An exposed β-strand edge poses a particular chemical problem. Its backbone amides and carbonyls need hydrogen-bond partners, while the greasy side chains beside it need shelter from water. The gp53-like domain-containing protein from Microbacterium offers such an edge, and here a 63-residue minibinder is mutated against it. All the structures and binding effects are computed, not measured, and may be mistaken.

Target sequence: MADVTGGTPPTGASPFRPPEDIAAVYDHFGDGSLFAVANAAALPASGNWPGRTLMVQDLNVLYMWTGSQWIVAGLRPRSLTPSPTFFQMGRTTVTSDANGLFEVTFTTPFPNNCDFAMAQSGSPTDFYGGVAISGTIATKFSGRLQLPDGASKTIAIVWIAIGR

Starting binder: DPYAERWAKLMERAKDRVIEEGGVKIEQRVVGDVIVLKIEAEDPESVALDLMKKFIEEMRKAQ

The predicted pose of the binder on its target:
């Protein structure tokens, strides 16, 4: 029999008092329907229970009541249906100029932007120097080979890129 | 070039596929010598960073 929690419909045999039973269910959830507050100062000082969780909207952070204080429960909660993240990785032959500058054009451009790329030599016996990334956009990334003598070079690189 | 051969062997295991598990959906496509992932998750950037770590570890084995 789950009359006071609202889980069982009334029967002719059970003592059911709808206004009080509904109020009791409502009181047990308390401000459980309050899902978020605008800022940390609006976190409730009373009427809390251990494990109560609220979003603080200006911080975009979940807080949880321990039984005596609010603490951060989540650092950066995300939308239930966030935009996808795209990750690409490949091995590409590039030709640098005399200053080591090169570009890699993405065969599949990112829909919005390339947020990050990194690369290393894909032919370490032919090129053991470093590869620096100087810029990323949706259609390409740019970088620089660390060249010992400043001559142009054609090498393979292995790379990753992350974006939206 | 033995590094190119290792990349080619990695690409032989790479297939177009959809992996959906534990609230994460990854659509993998192979385009030439490039693997493209579309990551749908509660925190898709965190998934992408974990995949980057795994890729770096794999490339270190090739050296």
């Amino acid at each position: 029999m789950a009359d006071v929690t609202g889980g069982t419909p009334p029967t002719g045999a059970s003592p059911f008092r709808p206004p009080e039973d509904i109020a009791a269910v409502y009181d047990h959830f308390g401000d459980g329907s309050l899902f978020a507050v605008a800022n940390a100062a609006a976190l409730p000082a009373s009427g809390n229970w251990p494990g109560r969780t609220l979003m603080v909207q200006d911080l975009n952070v979940l807080y949880m009541w321990t039984g005596s204080q609010w603490i951060v429960a989540g650092l950066r909660p995300r939308s239930l249906t966030p935009s996808p993240t795209f990750f690409q990785m490949g091995r590409t032959t590039v030709t640098s100029d005399a200053n080591g500058l090169f570009e890699v054009t993405f065969t599949t451009p990112f829909p919005n932007n390339c947020d990050f790329a990194m690369a290393q030599s894909g032919s370490p016996t032919d090129f053991y120097g470093g590869v620096a990334i100087s810029g990323t956009i949706a259609t390409k990334f740019s970088g620089r080979l660390q060249l010992p003598d400043g001559a142009s070079k054609t090498i393979a690189i292995v790379w990753i890129a992350i974006g939206r | 070039d033995p590094y190119a051969e290792r990349w080619a062997k990695l690409m032989e295991r790479a297939k177009d596929r959809v992996i959906e598990e534990g609230g994460v959906k990854i659509e993998q496509r192979v385009v030439g010598d490039v693997i493209v992932l579309k990551i749908e998750a509660e925190d898709p950037e965190s998934v992408a960073l974990d995949l980057m770590k795994k890729f770096i570890e794999e490339m270190r084995k090739a050296q």

The binder's third strand pairs with the target's backbone at T85, F87 and M89. Its second helix covers target F87, M89, I160 and I162, while Y3 and W7 of its first helix lie around target V158 and R91. Each round mutates the best design so far, called the reference.

## Round 1: L37F

If L37F is made, binding to the target is likely to be poorer. Binder L37 sits in the pairing strand, hydrogen-bonding through its backbone to target F87 and resting against that residue. Phenylalanine keeps both interactions and also reaches M89. The extra contact brings no benefit, perhaps because a rigid ring fits this space less comfortably.

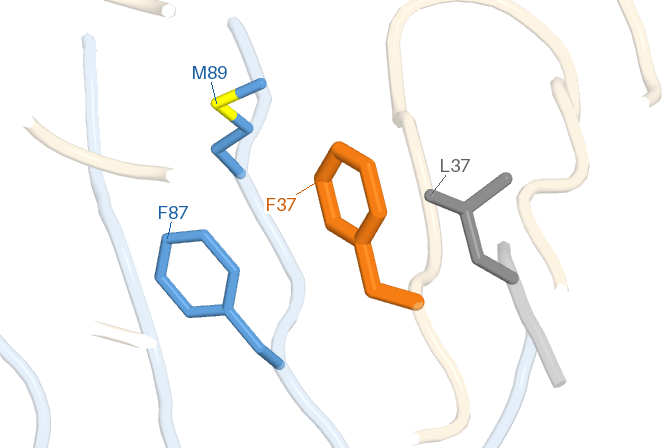
L37F beside target F87 and M89, with the old side chain gray, the new one orange and target residues blue. In every panel, a dashed line is a polar contact in that particular model; only those that persist from model to model count as bonds in the text.

## Round 2: D1G

Carrying D1G, the binder is predicted to bind about as well as the reference. The N-terminal aspartate forms a salt bridge with target R91 and a hydrogen bond to S123, but also lies near the negative D126. Glycine gives up all of this. Attraction and repulsion may roughly cancel, or a mobile terminus may simply contribute little. D1 stays.

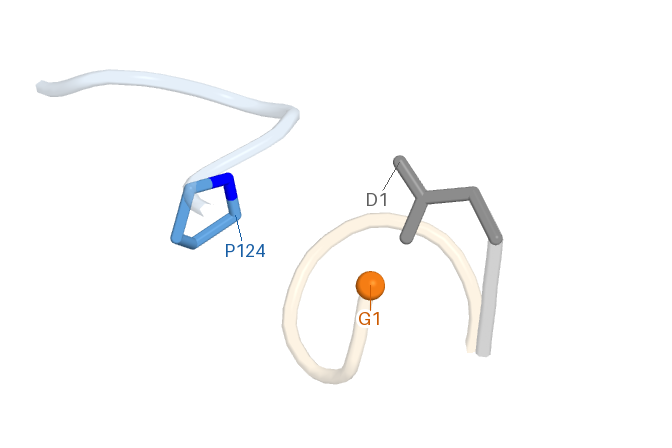
D1G near target P124, with the old binder laid onto the new pose.

## Round 3: L51R

Predicted affinity after L51R stands below that of the reference. Binder L51, in the second helix, leans against target F87, and so does arginine. The likely cost is bringing a charged group, which prefers water, into a hydrophobic patch.

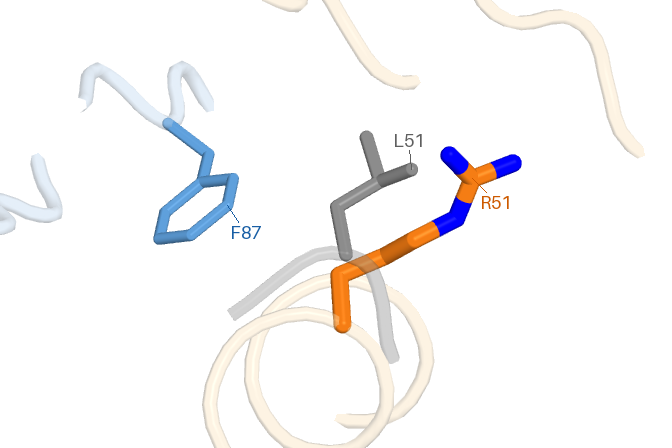
L51R next to target F87.

## Round 4: A41S

Once A41S is introduced, binding is expected to stay level with the reference. This binder loop position only grazes target P82, with or without the hydroxyl. Elsewhere, binder D1 settles against S123 and M52 leaves F87, to no net effect. The reference is unchanged.

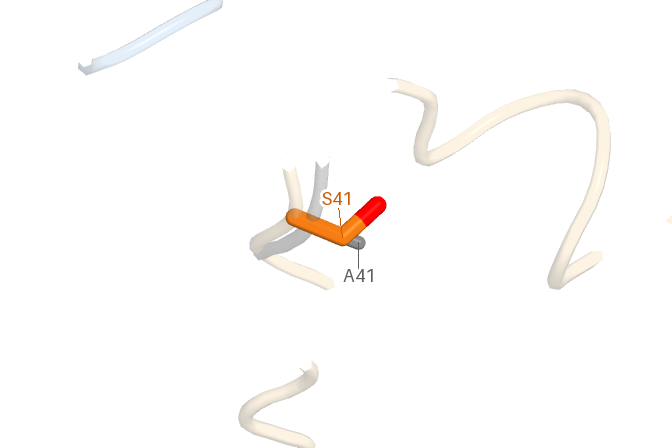
A41S, with no target residue close enough to be drawn.

## Round 5: I35W

With I35W, binding is likely to be comparable. Tryptophan preserves this strand position's backbone hydrogen bond and its contact with target M89, and neighbouring binder V36 picks up T108. The large ring finds no new partner, so there seems to be room here but little to gain. Isoleucine stays.

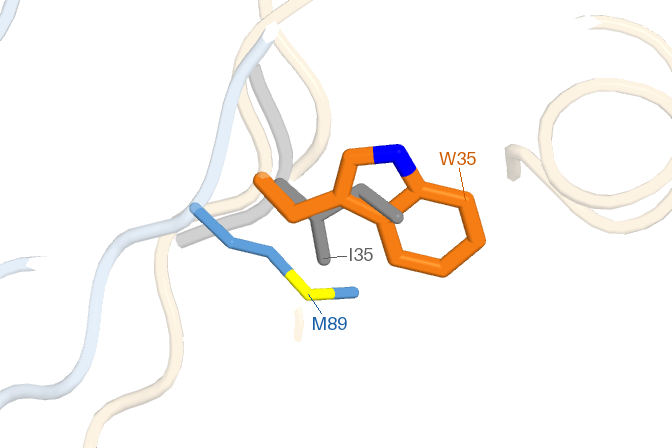
I35W beside target M89, with the old binder laid onto the new pose.

## Round 6: D33L, K38R, E45K and F55Q

Carrying D33L, K38R, E45K and F55Q, the binder is severely impaired in predicted binding, and cannot be placed reliably on the target. In the reference, D33 makes a backbone hydrogen bond with target R91, K38 lies over P84 and F86, E45 brushes T85, and F55 covers M89 and I160. Swapping that aromatic cover for a polar amide is a plausible cause, but the mutations cannot be separated.

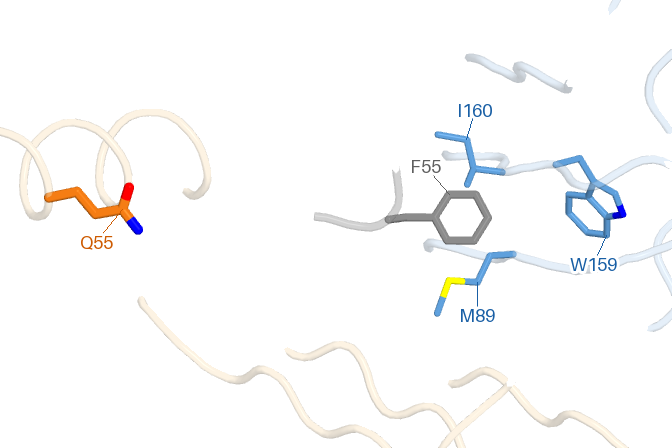
F55Q with target M89, W159 and I160, the variant laid onto the earlier pose.

## Round 7: V34E

Predicted affinity after V34E stands above that of the reference. Valine, at the start of the binder's pairing strand, touches only target W159. Glutamate keeps that contact and extends to T107, hydrogen-bonding to both its side chain and its backbone. It appears to suit the spot because its carbon stem can lie against the tryptophan while its carboxylate reaches polar partners. This variant becomes the reference.

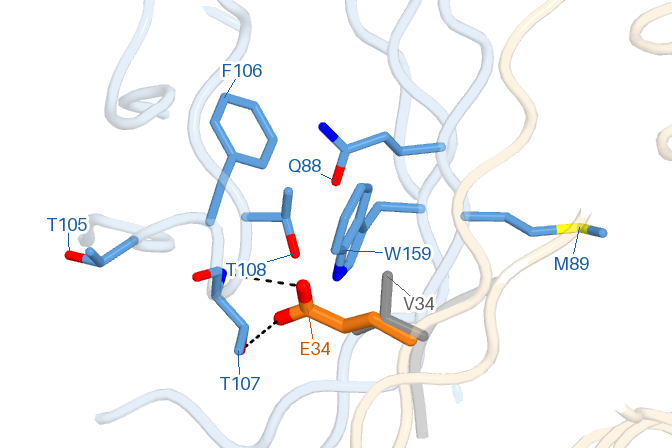
V34E among target residues including T107, T108 and W159.

## Round 8: A4L, D33S, E34K and E42A

Once A4L, D33S, E34K and E42A are combined, binding is expected to fall sharply, and no dependable complex emerges. Binder A4 and E42 are at the fringe, near target R91 and P82 respectively, while D33 pairs with the R91 backbone. Lysine at 34 cannot accept hydrogen bonds from T107 as glutamate can, which makes it a suspect, though it is not tested alone.

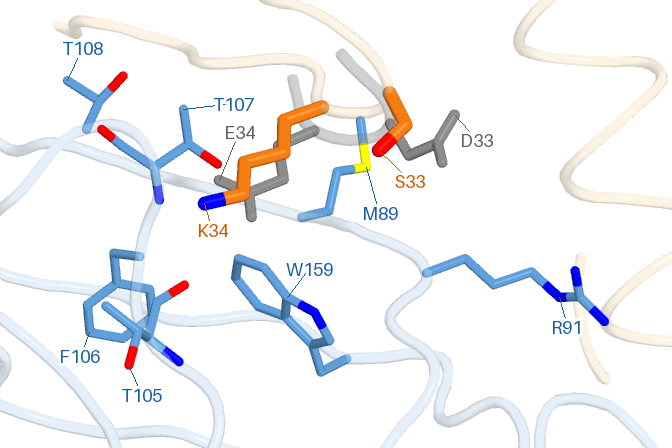
E34K and D33S near target R91, T107 and W159, the variant laid onto the earlier pose.

## Round 9: L37N

If L37N is made, binding is likely to be weaker. Asparagine retains the strand pairing and contact with target F87, and adds a hydrogen bond to that residue's backbone. The binder shifts on the target, and its V36 meets T108. The new bond may not repay the loss of leucine's hydrophobic surface and the cost of pulling an amide out of water.

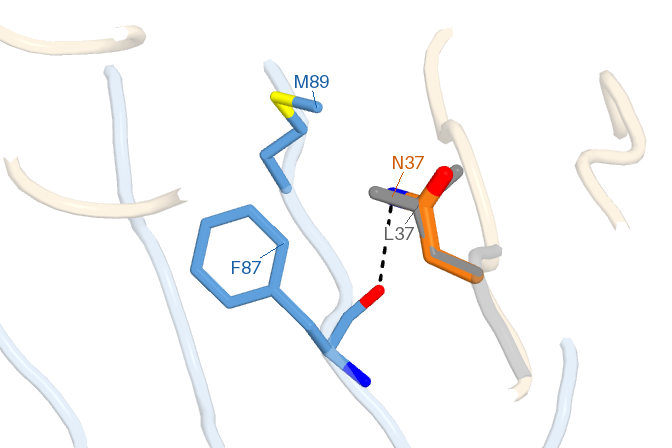
L37N beside target F87 and M89, with the old binder laid onto the new pose.

## Round 10: D1Y, L37Y, I39M and D43E

Carrying D1Y, L37Y, I39M and D43E, the binder is predicted to bind far more weakly, and its position becomes uncertain. In the reference, D1 contacts target S123, D43 forms a salt bridge with R78, and L37 and I39 pair with F87 and T85. Tyrosine at 37 recalls the ring of round 1, and methionine favors a strand less than isoleucine does. Either could disturb the pairing, but neither is isolated.

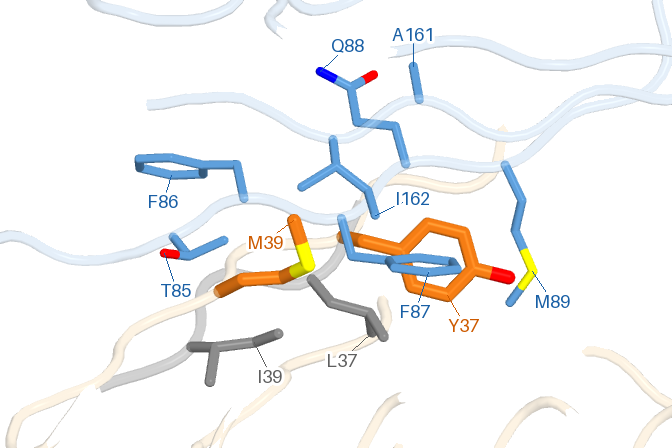
L37Y and I39M along target T85 to M89, the variant laid onto the earlier pose.

## Round 11: L37N, A41S, E42Y and A48I

Predicted affinity after L37N, A41S, E42Y and A48I stands above that of the reference. Binder N37 again hydrogen-bonds to the backbone of target F87, and S41 remains marginal. Tyrosine at loop position 42 lies against P82, which glutamate only skimmed, and hydrogen-bonds to the S79 backbone. In the second helix, I48 keeps alanine's contact with I162 and also reaches F87, although M52 loses I160.

On their own, L37N was unfavorable and A41S neutral, which points toward Y42, I48 or the combination. I48 may restore hydrophobic cover that F87 loses with leucine. All four mutations enter the reference.

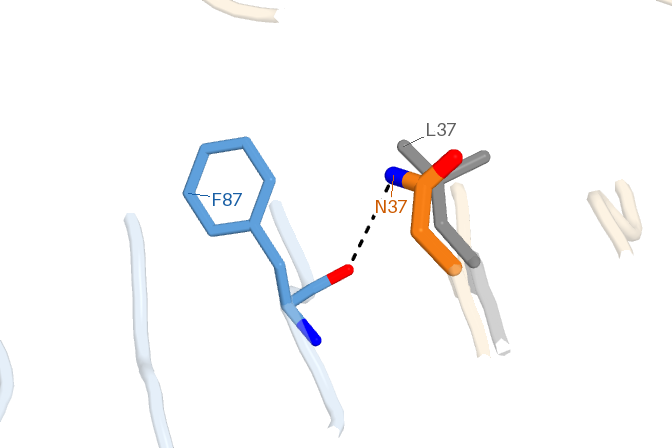
L37N next to target F87.

## Round 12: W7F, R29K, E34V and N37I

Once W7F, R29K, E34V and N37I are made together, binding is expected to drop steeply. The smaller ring at binder position 7 still meets target G90 and R91 but no longer V158. V34 loses its hold on G90 and T107, and I37 lacks asparagine's extra bond to the F87 backbone. Position 29 has no lasting contact either way. Undoing the gain of round 7 probably explains part of the decline.

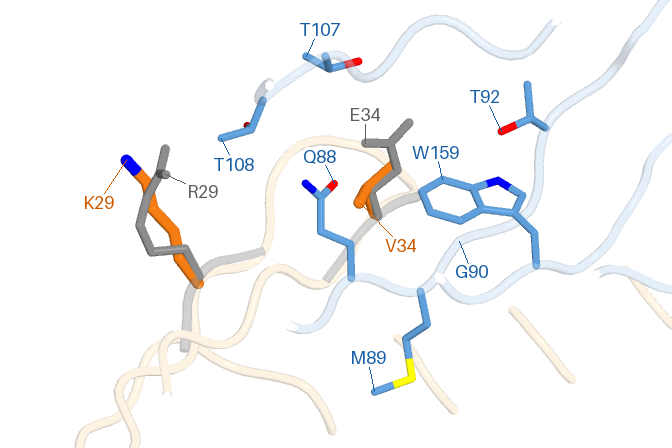
E34V and R29K, with target residues including G90, T107 and W159.

## Round 13: A4I

With A4I, binding is likely to be poorer. Either residue, in the binder's first helix, makes only glancing contact with target R91, but with isoleucine, binder D1 moves away from R91, S123 and D126. Since removing D1's side chain cost little in round 2, that is an incomplete explanation. A β-branched residue may also suit the helix less well than alanine.

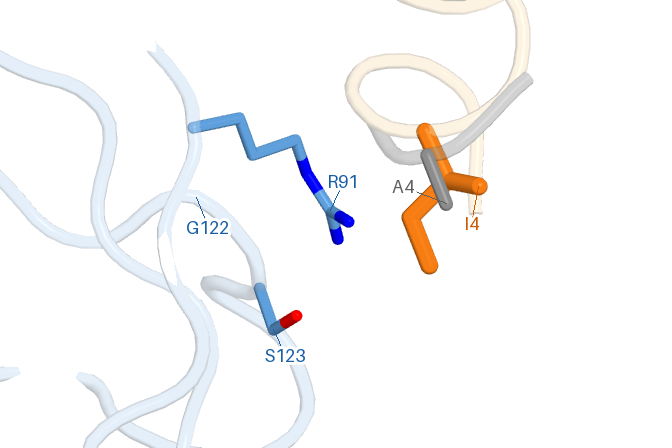
A4I near target R91, G122 and S123.

## Round 14: M52L

Carrying M52L, the binder is essentially unchanged in predicted binding. Both side chains reach from the second helix to target F87, so either seems to supply adequate hydrophobic cover. Binder Y3 gains contact with V158 and I39 with T85, while D1 loses its salt bridge. Methionine stays.

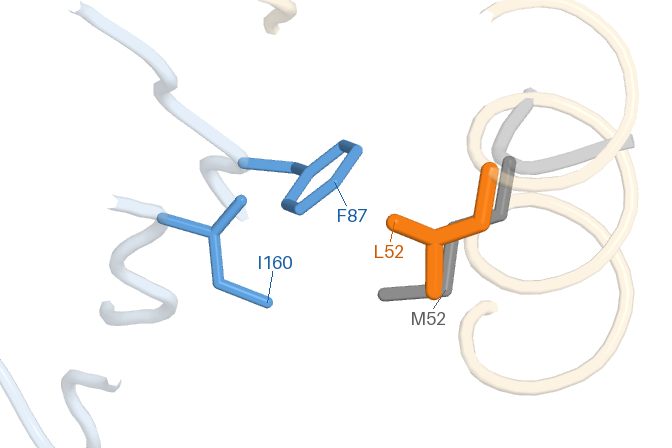
M52L beside target F87 and I160.

## Round 15: D1E, K38Y, I48V and L51M

Predicted affinity after D1E, K38Y, I48V and L51M stands far below that of the reference. Binder E1, Y38 and M51 keep their predecessors' target partners, while the shorter V48 retains I162 but trades F87 for T85. Nearby, binder S41 gains a backbone hydrogen bond with S83, and P44 leaves T85. Thinner cover over F87 may contribute, but the contacts do not explain so large a loss.

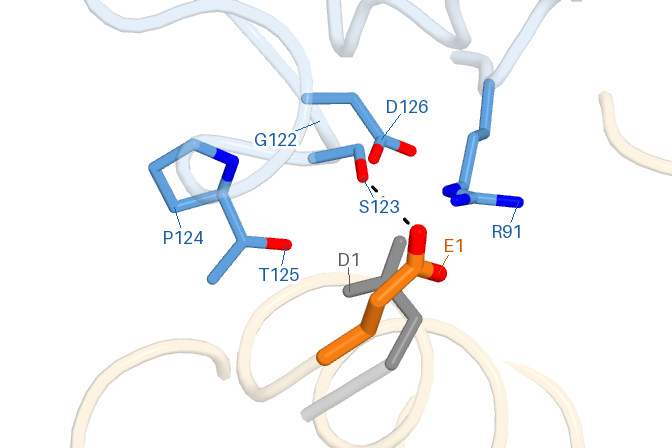
D1E near target R91, S123 and D126.

## Round 16: D33N

Once D33N is introduced, binding is expected to decrease. The backbone hydrogen bond to target R91 survives, but the negative charge near that arginine is gone. Further along, binder K38 loses P84 and Y42 loses P82, while E45 gains S83 and P84. Weaker electrostatic attraction is a reasonable guess, and it fits the D33L and D33S variants, though those carried other mutations.

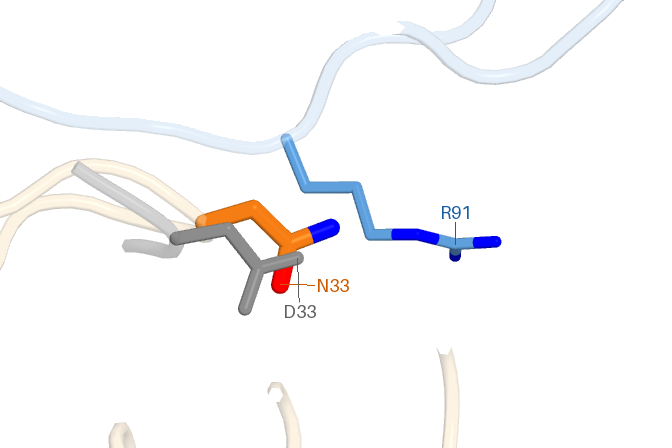
D33N next to target R91.

## Round 17: L10V

If L10V is made, binding is likely to be better. Neither side chain at this position in the binder's first helix keeps contact with the target, so the effect appears indirect. Binder Y3 exchanges target P124 for V158, and D1 is no longer close to the like charge of D126. The helix may settle differently, though the contacts do not establish why binding should improve. L10V is kept.

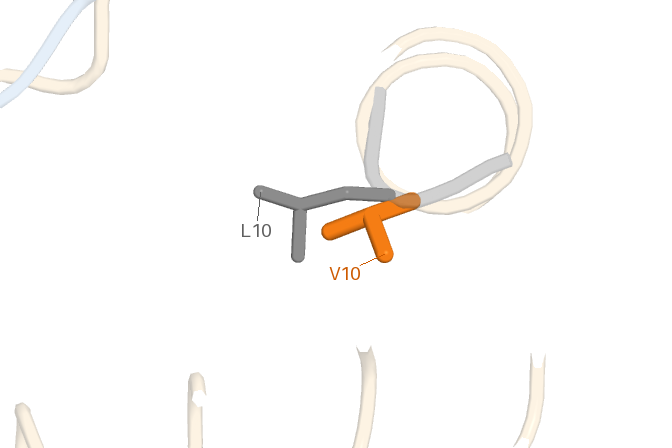
L10V, with the old binder laid onto the new pose and no target residue close enough to be drawn.

## What this target wants

The best design comes from round 17 and carries L10V, V34E, L37N, A41S, E42Y and A48I. Its modelled interface is confident, and it is predicted to bind far better than the starting design.

Final binder: DPYAERWAKVMERAKDRVIEEGGVKIEQRVVGDEIVNKIESYDPESVILDLMKKFIEEMRKAQ

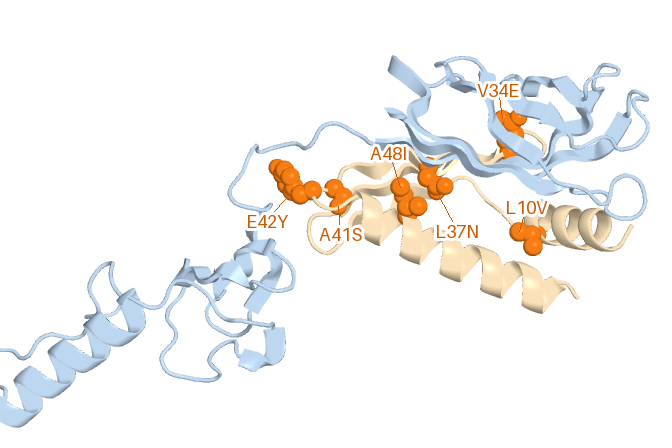
The final complex, with the target pale blue, the binder pale orange and side chains that differ from the start as orange spheres.

The predictions favor a binder that pairs with the target's strand edge through positions 33, 35, 37 and 39. Aspartate is preferred at 33, near target R91, and glutamate at 34, where it lies against W159 and hydrogen-bonds to T107. Position 37 does better with leucine than with phenylalanine, and asparagine succeeds only in the combination that includes Y42 and I48.

Beside the strand, the favored designs keep hydrophobic side chains at binder 48, 51, 52 and 55, covering target F87, M89 and I162. Binder Y3 and W7 lie against V158, and Y42 reaches the loop around P82, although these aromatics are never tested singly. The first helix does better with alanine at 4 and valine at 10, while positions 1, 35, 41 and 52 tolerate the single substitutions tried.

The predictions argue against arginine at 51, an aromatic ring at 37, isoleucine at 4 and loss of the acid at 33 or 34. They also caution against judging a mutation by its new contacts alone, since an added contact can accompany weaker predicted binding.